Interviewer: The target is a bacterial RNA polymerase sigma-70 ECF-like HTH domain-containing protein, possibly just one domain of it, and the binder is a 94-residue minibinder.

Target sequence: MGDITELLRAAQSGDSRCLDAVFAQVYATLRSLAASRLAAQSGEHTLGATALVHEAYLKLTGAQGLDLVDRHHFFACAARAMRQILVDRARARGALKRGADLARETLDHAEGIAAAEPELLDVDAALDRLDAIDPGARELVEMRVFAGLTLEQLAESSGRSLRSVNRDWQRARALLLAQLD

Starting binder: PAEPEFGNPTYEELERLLEMGKSGNARHRFIANAFFLAEIRDLISQASDDPEERARYRARVAYAKRHSSHNEYAEFQVDLIYELRERRAEHRAQ

Predicted structure:
């Protein structure tokens, strides 16, 4: 398996075991990032990231009244976390030997991004400039590129029509390409 | 060759992305590859309902990425996009 995107799609069709697997994978990633930041600080609790991940998990696994907006927000957070982990891994590769490779478990997209590690630092700056123009476009690029969601999966998770999401993607693509001139 | 569907990159846009994918500028190459892969993922999903066929397409992408120069990989991705557009048309005609 291993494509988080395929697991999310299966979970939306009602297979609760796939949803649990997605949460365990995303939760461990986000928790590992939070733990790393806590190690850089004294032993105070960091409730923001851990509480957010825990609350999102509860909302998606057991809360009645869960809506697509809450699910969409969760995937946007996961996409951003995946980008940050890949960027941090690229920055730290020469300092530490690491056997485990989270990007390998998220499959083809993450493998492509990991292979271009120096480029990820440059792309991070481009996404920051895009965010200043249109934060929604930046979020969409993050979900397509780092979380690997298809347009159909984005439409399903956000409760939007495929046509509407596709139009936003066309705009995000045009905005990013315009920055390269 | 079939006209691109609503929202898909036009032939002109694919040519521009191909030039970026062959650029000496690593930022340009990364951005082109990201857009190629996003399009390829959409097309794989649209061209087939068979998980094993989808996996074979994804394996071709992974193989090409590991074994091709930057220029060869950019050309491969554009060629695969055209191949998948034809496969999608066949799939929809069924």
């Amino acid at each position: 398996m291993g494509d988080i995107t395929e697991l999310l799609r299966a979970a939306q069709s009602g297979d609760s075991r796939c949803l649990d697997a997605v949460f365990a994978q995303v939760y461990a990633t986000l928790r590992s990032l939070a733990a790393s930041r806590l190690a850089a600080q004294s032993g105070e609790h960091t409730l923001g990231a851990t509480a957010l991940v825990h609350e999102a998990y509860l909302k998606l696994t057991g809360a009645q009244g869960l809506d697509l907006v809450d699910r969409h927000h969760f995937f946007a957070c996961a996409a951003r976390a995946m980008r940050q982990i890949l960027v941090d891994r690229a920055r730290a590769r020469g300092a530490l030997k690491r056997g485990a490779d989270l990007a390998r478990e998220t499959l083809d997209h993450a493998e492509g991004i990991a292979a271009a590690e120096p480029e990820l630092l440059d792309v991070d700056a481009a996404l920051d400039r895009l965010d200043a123009i249109d934060p929604g476009a930046r979020e969409l690029v993050e979900m397509r590129v780092f979380a690997g969601l298809t347009l159909e999966q984005l439409a399903e998770s956000s409760g939007r029509s495929l046509r509407s999401v596709n139009r936003d993607w066309q705009r995000a693509r045009a905005l990013l390409l315009a920055q390269l001139d | 060759p079939a006209e691109p569907e609503f929202g898909n990159p036009t032939y002109e846009e694919l040519e521009r992305l191909l030039e970026m994918g062959k650029s000496g500028n690593a930022r340009h190459r990364f951005i082109a590859n990201a857009f190629f892969l996003a399009e390829i993922r959409d097309l794989i999903s649209q061209a087939s309902d068979d998980p094993e066929e989808r996996a074979r397409y994804r394996a071709r992408v992974a193989y090409a990425k590991r074994h091709s120069s930057h220029n060869e990989y950019a050309e491969f991705q554009v060629d695969l996009i055209y191949e998948l557009r034809e496969r999608r048309a066949e799939h929809r005609a069924q």

Where is the site?

Designer: Mainly on helices and loops in the target's C-terminal half. Every structure and outcome we discuss is computed, not measured. Each design modifies the best one so far, the parent sequence.

Interviewer: What happens with F35V and D42L?

Designer: Binder Phe35 rests against target Trp169, Arg173 and Leu176, while Asp42 forms a salt bridge with target Arg144 and hydrogen-bonds to the Leu151 backbone. Predicted binding is sharply reduced. No reliable pose emerges; valine may be too short, and leucine cannot make aspartate's polar bonds.

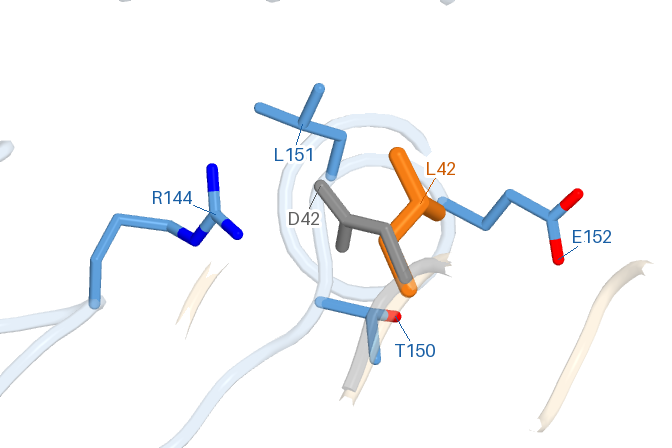
D42L overlaid on the parent's pose, with the old side chain gray, the new one orange, and target Arg144 and Leu151 blue. In every panel, a dashed line is a polar contact in that particular model; the text follows the consensus of the predictions, so the two can differ.

Interviewer: And R16K with D42E?

Designer: Binder Arg16 hydrogen-bonds to the target's Leu177 backbone, and Asp42 holds target Arg144 and Leu151. The calculation strongly disfavors the pair and cannot place the binder reliably. Both charges are conserved, so side-chain length or shape probably matters at one or both positions.

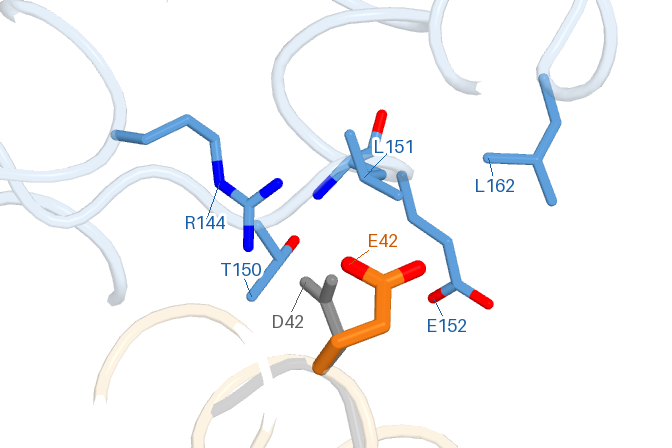
D42E overlaid on the parent's pose, near target Arg144 and Leu151.

Interviewer: What about F30L and A38E?

Designer: Binder Phe30 touches target Glu119, Leu120 and Val123, and Ala38 meets target Trp169. This is a far poorer predicted binder, with no dependable pose. Crowding a charged glutamate against the tryptophan may be costly, though neither replacement is isolated.

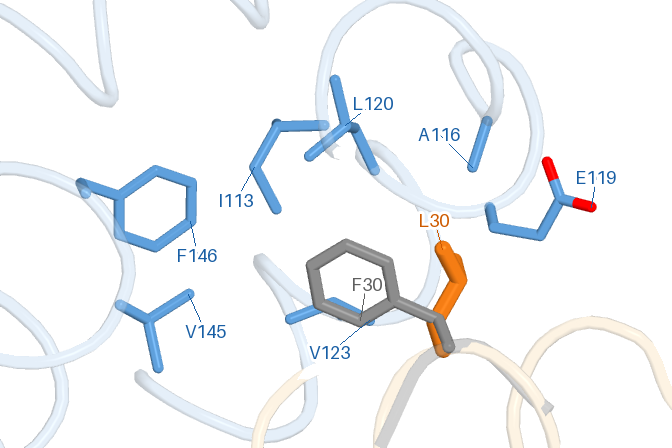
F30L overlaid on the parent's pose, near target Glu119, Leu120 and Val123.

Interviewer: How do R27N and S45T fare?

Designer: Binder Arg27 touches target Asp122, near the like charge of target Arg129; Ser45 grazes target Glu152. The modelled interface improves, making this the parent sequence. Asn27 hydrogen-bonds to target Asp122 and touches Val123, while Thr45 stays peripheral. In this setting, the new bond and reduced repulsion may outweigh losing binder Arg29's salt bridge to target Glu119.

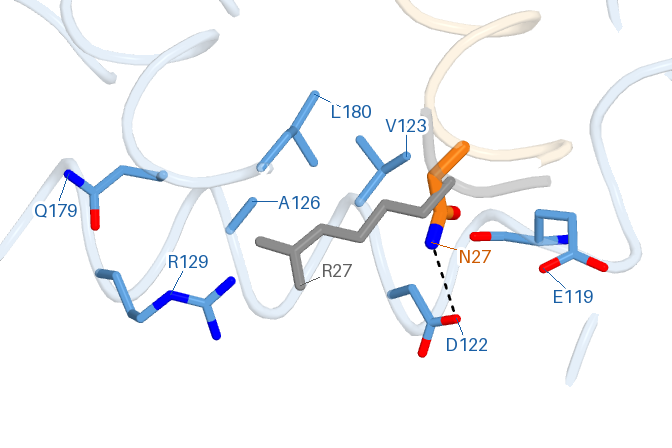
R27N beside target Asp122, Val123 and Arg129.

Interviewer: What do A26P and F35L do?

Designer: Binder Ala26 touches target Glu119, and Phe35 now lies against target Trp169, Arg173 and Leu177. Predicted binding is improved, and both replacements carry forward. Each keeps its partners, but the binder shifts: Leu17 reaches target Leu177, and the Ala38 backbone hydrogen-bonds to target Arg144. Leucine may allow closer seating, or proline may steady the start of helix 2.

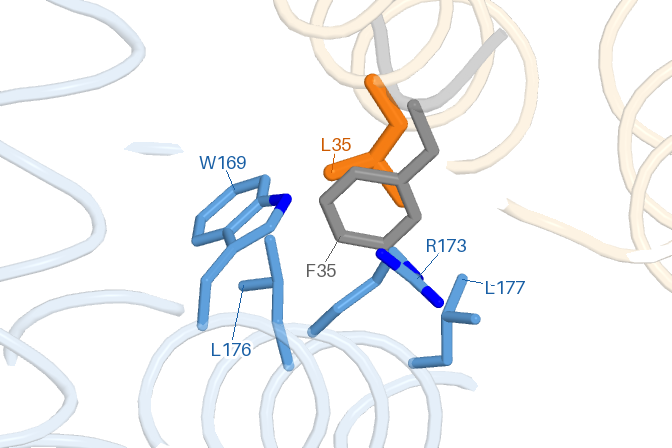
F35L among target Trp169, Arg173, Leu176 and Leu177.

Interviewer: And F6W with A34I?

Designer: Phe6, in a binder loop, touches target Arg163, and Ala34 meets target Val145. The modelled interface deteriorates. Trp6 adds target Asn166, Arg167 and Gln170, and Ile34 keeps Val145, but the binder moves and its Leu17 leaves target Leu177. Bulk at position 34 may displace helix 2.

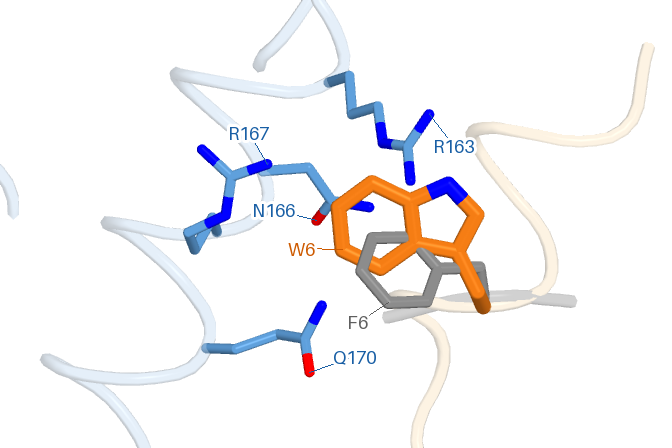
F6W near target Arg163, Asn166, Arg167 and Gln170, with the parent overlaid on the new pose.

Interviewer: What comes of R41I and K65Y?

Designer: Binder Arg41 hydrogen-bonds to target Thr46 and the Arg144 backbone, while Lys65 forms a salt bridge with target Glu44. The design is strongly disfavored by the calculation. In a shifted pose, Ile41 touches target Gly148 and Thr150, and Tyr65 has no stable partner. The lost polar bonds are a likely cause.

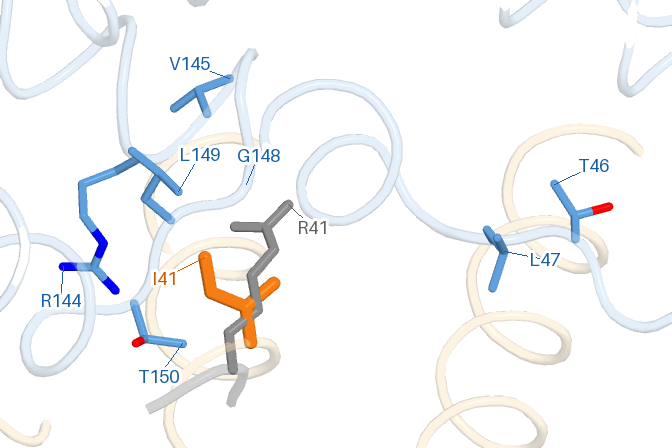
R41I near target Thr46, Arg144, Gly148 and Thr150.

Interviewer: How about L35Y and R66M?

Designer: Binder Leu35 sits against target Trp169, Arg173 and Leu177; Arg66 has no consistent contact. Predicted binding is greatly reduced, and no trustworthy pose appears. Since phenylalanine fits at 35, burying tyrosine's hydroxyl may be the problem, although R66M could contribute.

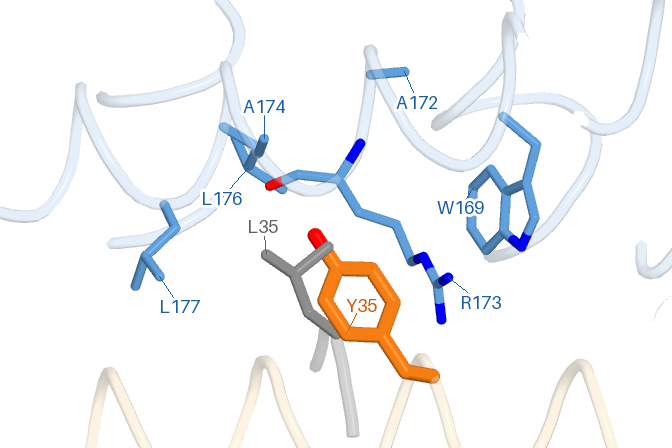
L35Y among target Trp169, Arg173 and Leu177.

Interviewer: What follows from P9D and A34W?

Designer: Binder Pro9 leans on target Arg173, and Ala34 on target Val145. The modelled interface deteriorates markedly. Asp9 touches target Asn166 instead, Trp34 adds target Phe146, and the shifted binder loses contacts made by Phe6, Leu17 and Leu35. Bulk at 34 may again be a wedge, or the loop may need proline's rigidity.

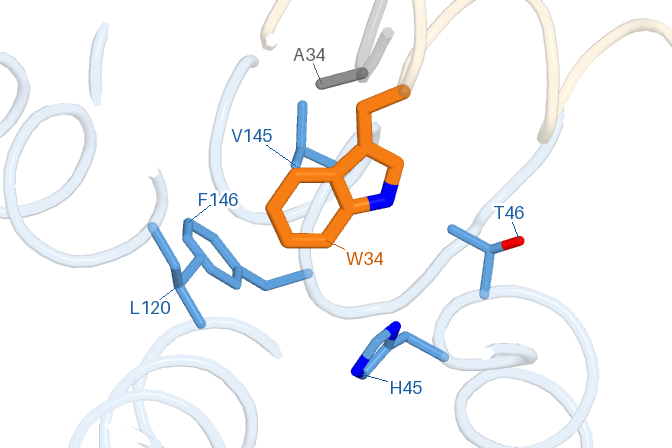
A34W beside target Val145 and Phe146.

Interviewer: And R41H with K65N?

Designer: Binder Arg41 bonds to target Thr46 and Arg144, and Lys65 pairs with target Glu44. The result is a poorer predicted binder. The pose moves, His41 only brushes target Thr50, Gly148 and Thr150, and Asn65 finds no lasting contact. These shorter residues probably lack the necessary reach and charge.

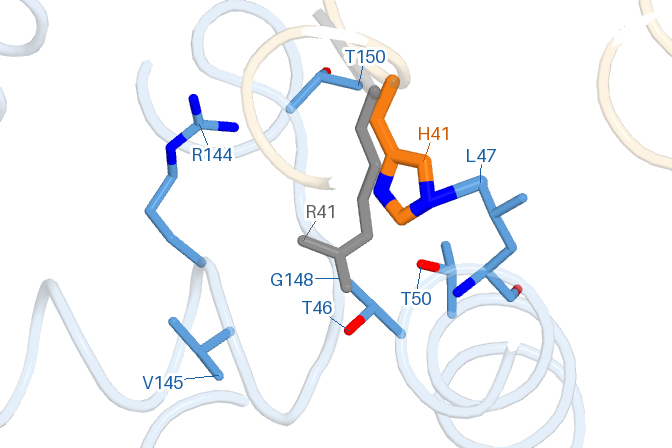
R41H near target Thr50, Arg144, Gly148 and Thr150.

Interviewer: What about L17Y and I31L?

Designer: Binder Leu17 touches target Leu177, and Ile31 nestles among target Val123, Leu176 and Leu180. Predicted binding is essentially unchanged, so the parent sequence stays. Tyr17 hydrogen-bonds to target Arg173, while Leu31 trades target Val123 for Leu177. The gains and losses may cancel.

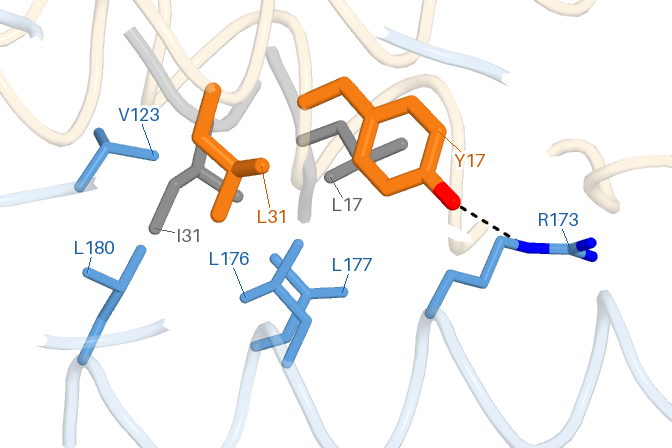
I31L and L17Y with target Val123, Arg173, Leu176, Leu177 and Leu180.

Interviewer: How do E39Y and V61M fare?

Designer: Binder Glu39 grazes target Arg144, and Val61 touches target Leu47. This is a much poorer predicted binder. Tyr39 hydrogen-bonds to target Arg173, but Met61 has no regular partner, and the binder shifts, losing its Leu17 contact and Ala38 backbone bond. The new hydrogen bond apparently cannot compensate.

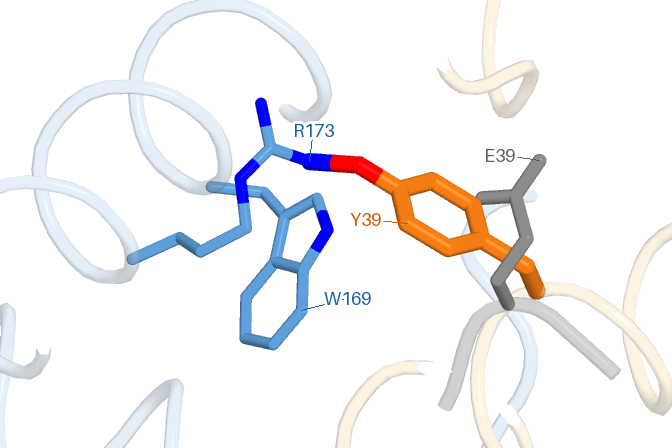
E39Y beside target Trp169 and Arg173.

Interviewer: And M20H with H28S?

Designer: Binder Met20 touches target Leu177, and His28 touches target Leu180. Predicted binding is reduced. In the altered pose, His20 moves to Leu180, which Ser28 scarcely reaches. The more polar replacements probably cover these leucines less well.

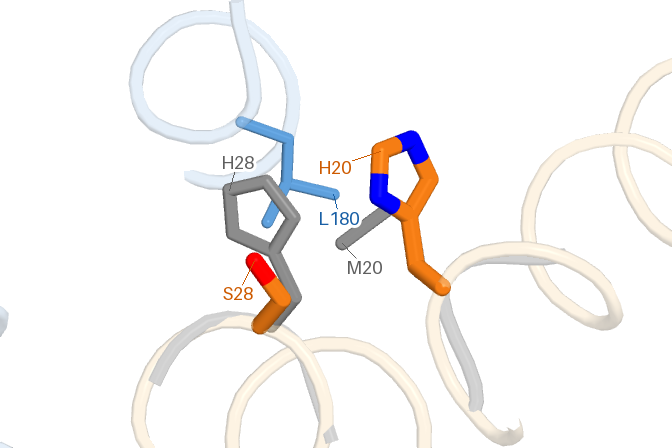
M20H and H28S near target Leu180, with the parent overlaid on the new pose.

Interviewer: What happens with N27R and F30N?

Designer: Binder Asn27 touches target Asp122, and Phe30 covers target Glu119, Leu120 and Val123. The calculation favors this design, which becomes the parent sequence. Arg27 touches target Asp122 and Leu180, while Asn30 hydrogen-bonds to Asp122 and meets target Pro118 and Glu119. The binder shifts, bringing its Leu37 onto target Ile113. Asparagine may suit this acidic patch, and arginine's return suggests that the preference at 27 depends on its neighbours.

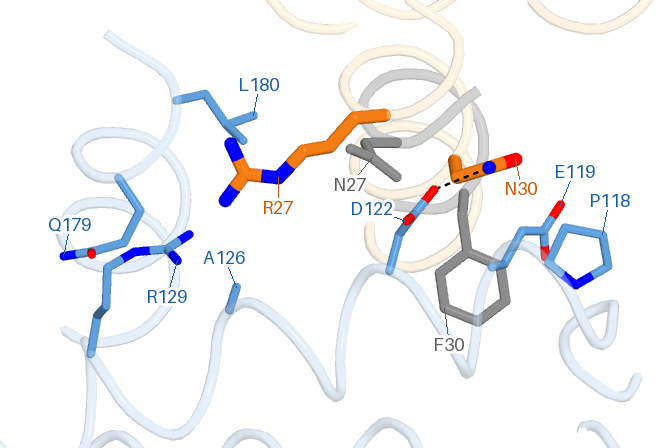
F30N and N27R with target Pro118, Glu119, Asp122 and Leu180.

Interviewer: What do L37F and K65I do?

Designer: Binder Leu37 lies along target Ile113, Ala114 and Ala115. Lys65 now touches target Leu107 and forms a salt bridge with Glu119. The modelled interface deteriorates severely. The pose changes, Phe37 has no persistent contact, Ile65 meets target Ala115, and binder Arg41, Arg58 and Val61 lose contacts with that loop. An ill-fitting ring, the missing charge, or both could be responsible.

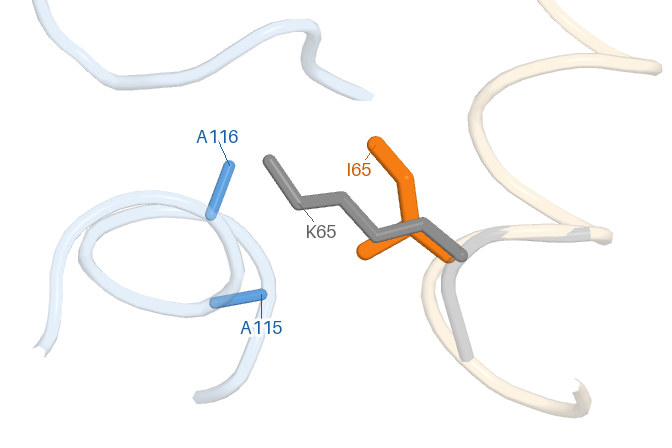
K65I near target Ala115 and Ala116, with the parent overlaid on the new pose.

Interviewer: And A38T with K65R?

Designer: The binder's Ala38 backbone hydrogen-bonds to target Arg144, and Lys65 engages target Leu107 and Glu119. Predicted binding is about the same, and neither replacement is kept. Thr38 retains the bond and touches target Arg144 and Trp169, while Arg65 hydrogen-bonds to the target's Ala114 backbone. These contacts may offset those lost.

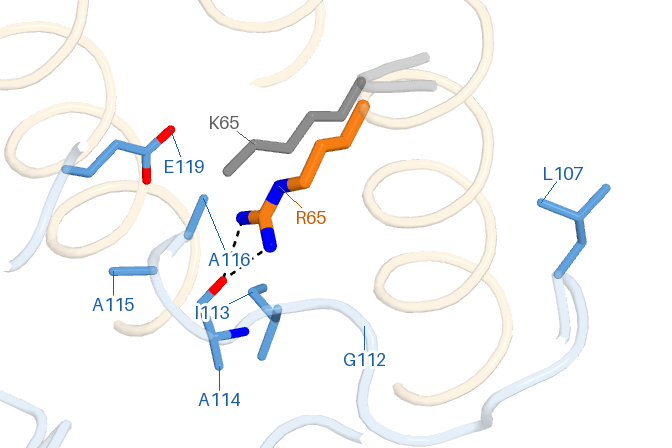
K65R near target Leu107, Ala114 and Glu119.

Interviewer: Which design is best overall?

Designer: The one carrying A26P, F30N, F35L and S45T, with Arg27 restored. It is a far better predicted binder than the start.

Final binder: PAEPEFGNPTYEELERLLEMGKSGNPRHRNIANALFLAEIRDLITQASDDPEERARYRARVAYAKRHSSHNEYAEFQVDLIYELRERRAEHRAQ

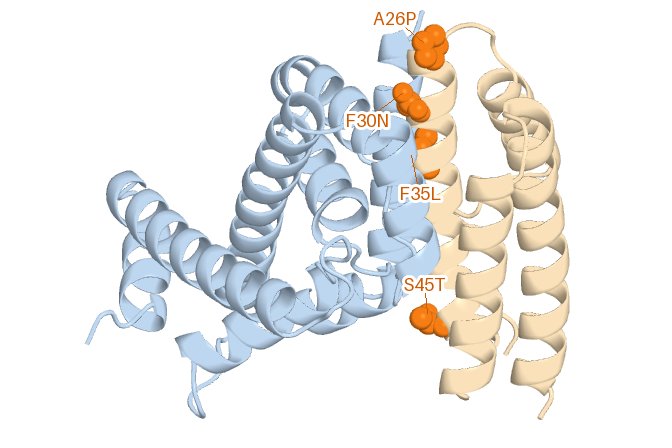
The final complex, with the target pale blue, the binder pale orange, and side chains that differ from the start as orange spheres.

Interviewer: What does this target want from a binder?

Designer: The replacements come in pairs, so individual preferences are inferences. The predictions favor aliphatic residues at binder positions 31 and 35, against the target patch of Trp169, Leu176, Leu177 and Leu180, with binder Leu17, Met20 and His28 alongside. Binder Pro9 and Glu13 hold target Arg173.

They also favor precise polar contacts: binder Asp42 for target Arg144 and the Leu151 backbone, Arg41 for the target's backbone, and a long, positive residue at 65. Binder Asn30, accompanied by Arg27, suits the area around target Asp122, and Leu37 fits the target's Ile113 loop.

The disfavored designs suggest avoiding bulk at binder position 34, a ring at 37, valine or tyrosine at 35, glutamate at 38, shorter uncharged residues at 41 and 65, and even a conservative replacement of Asp42.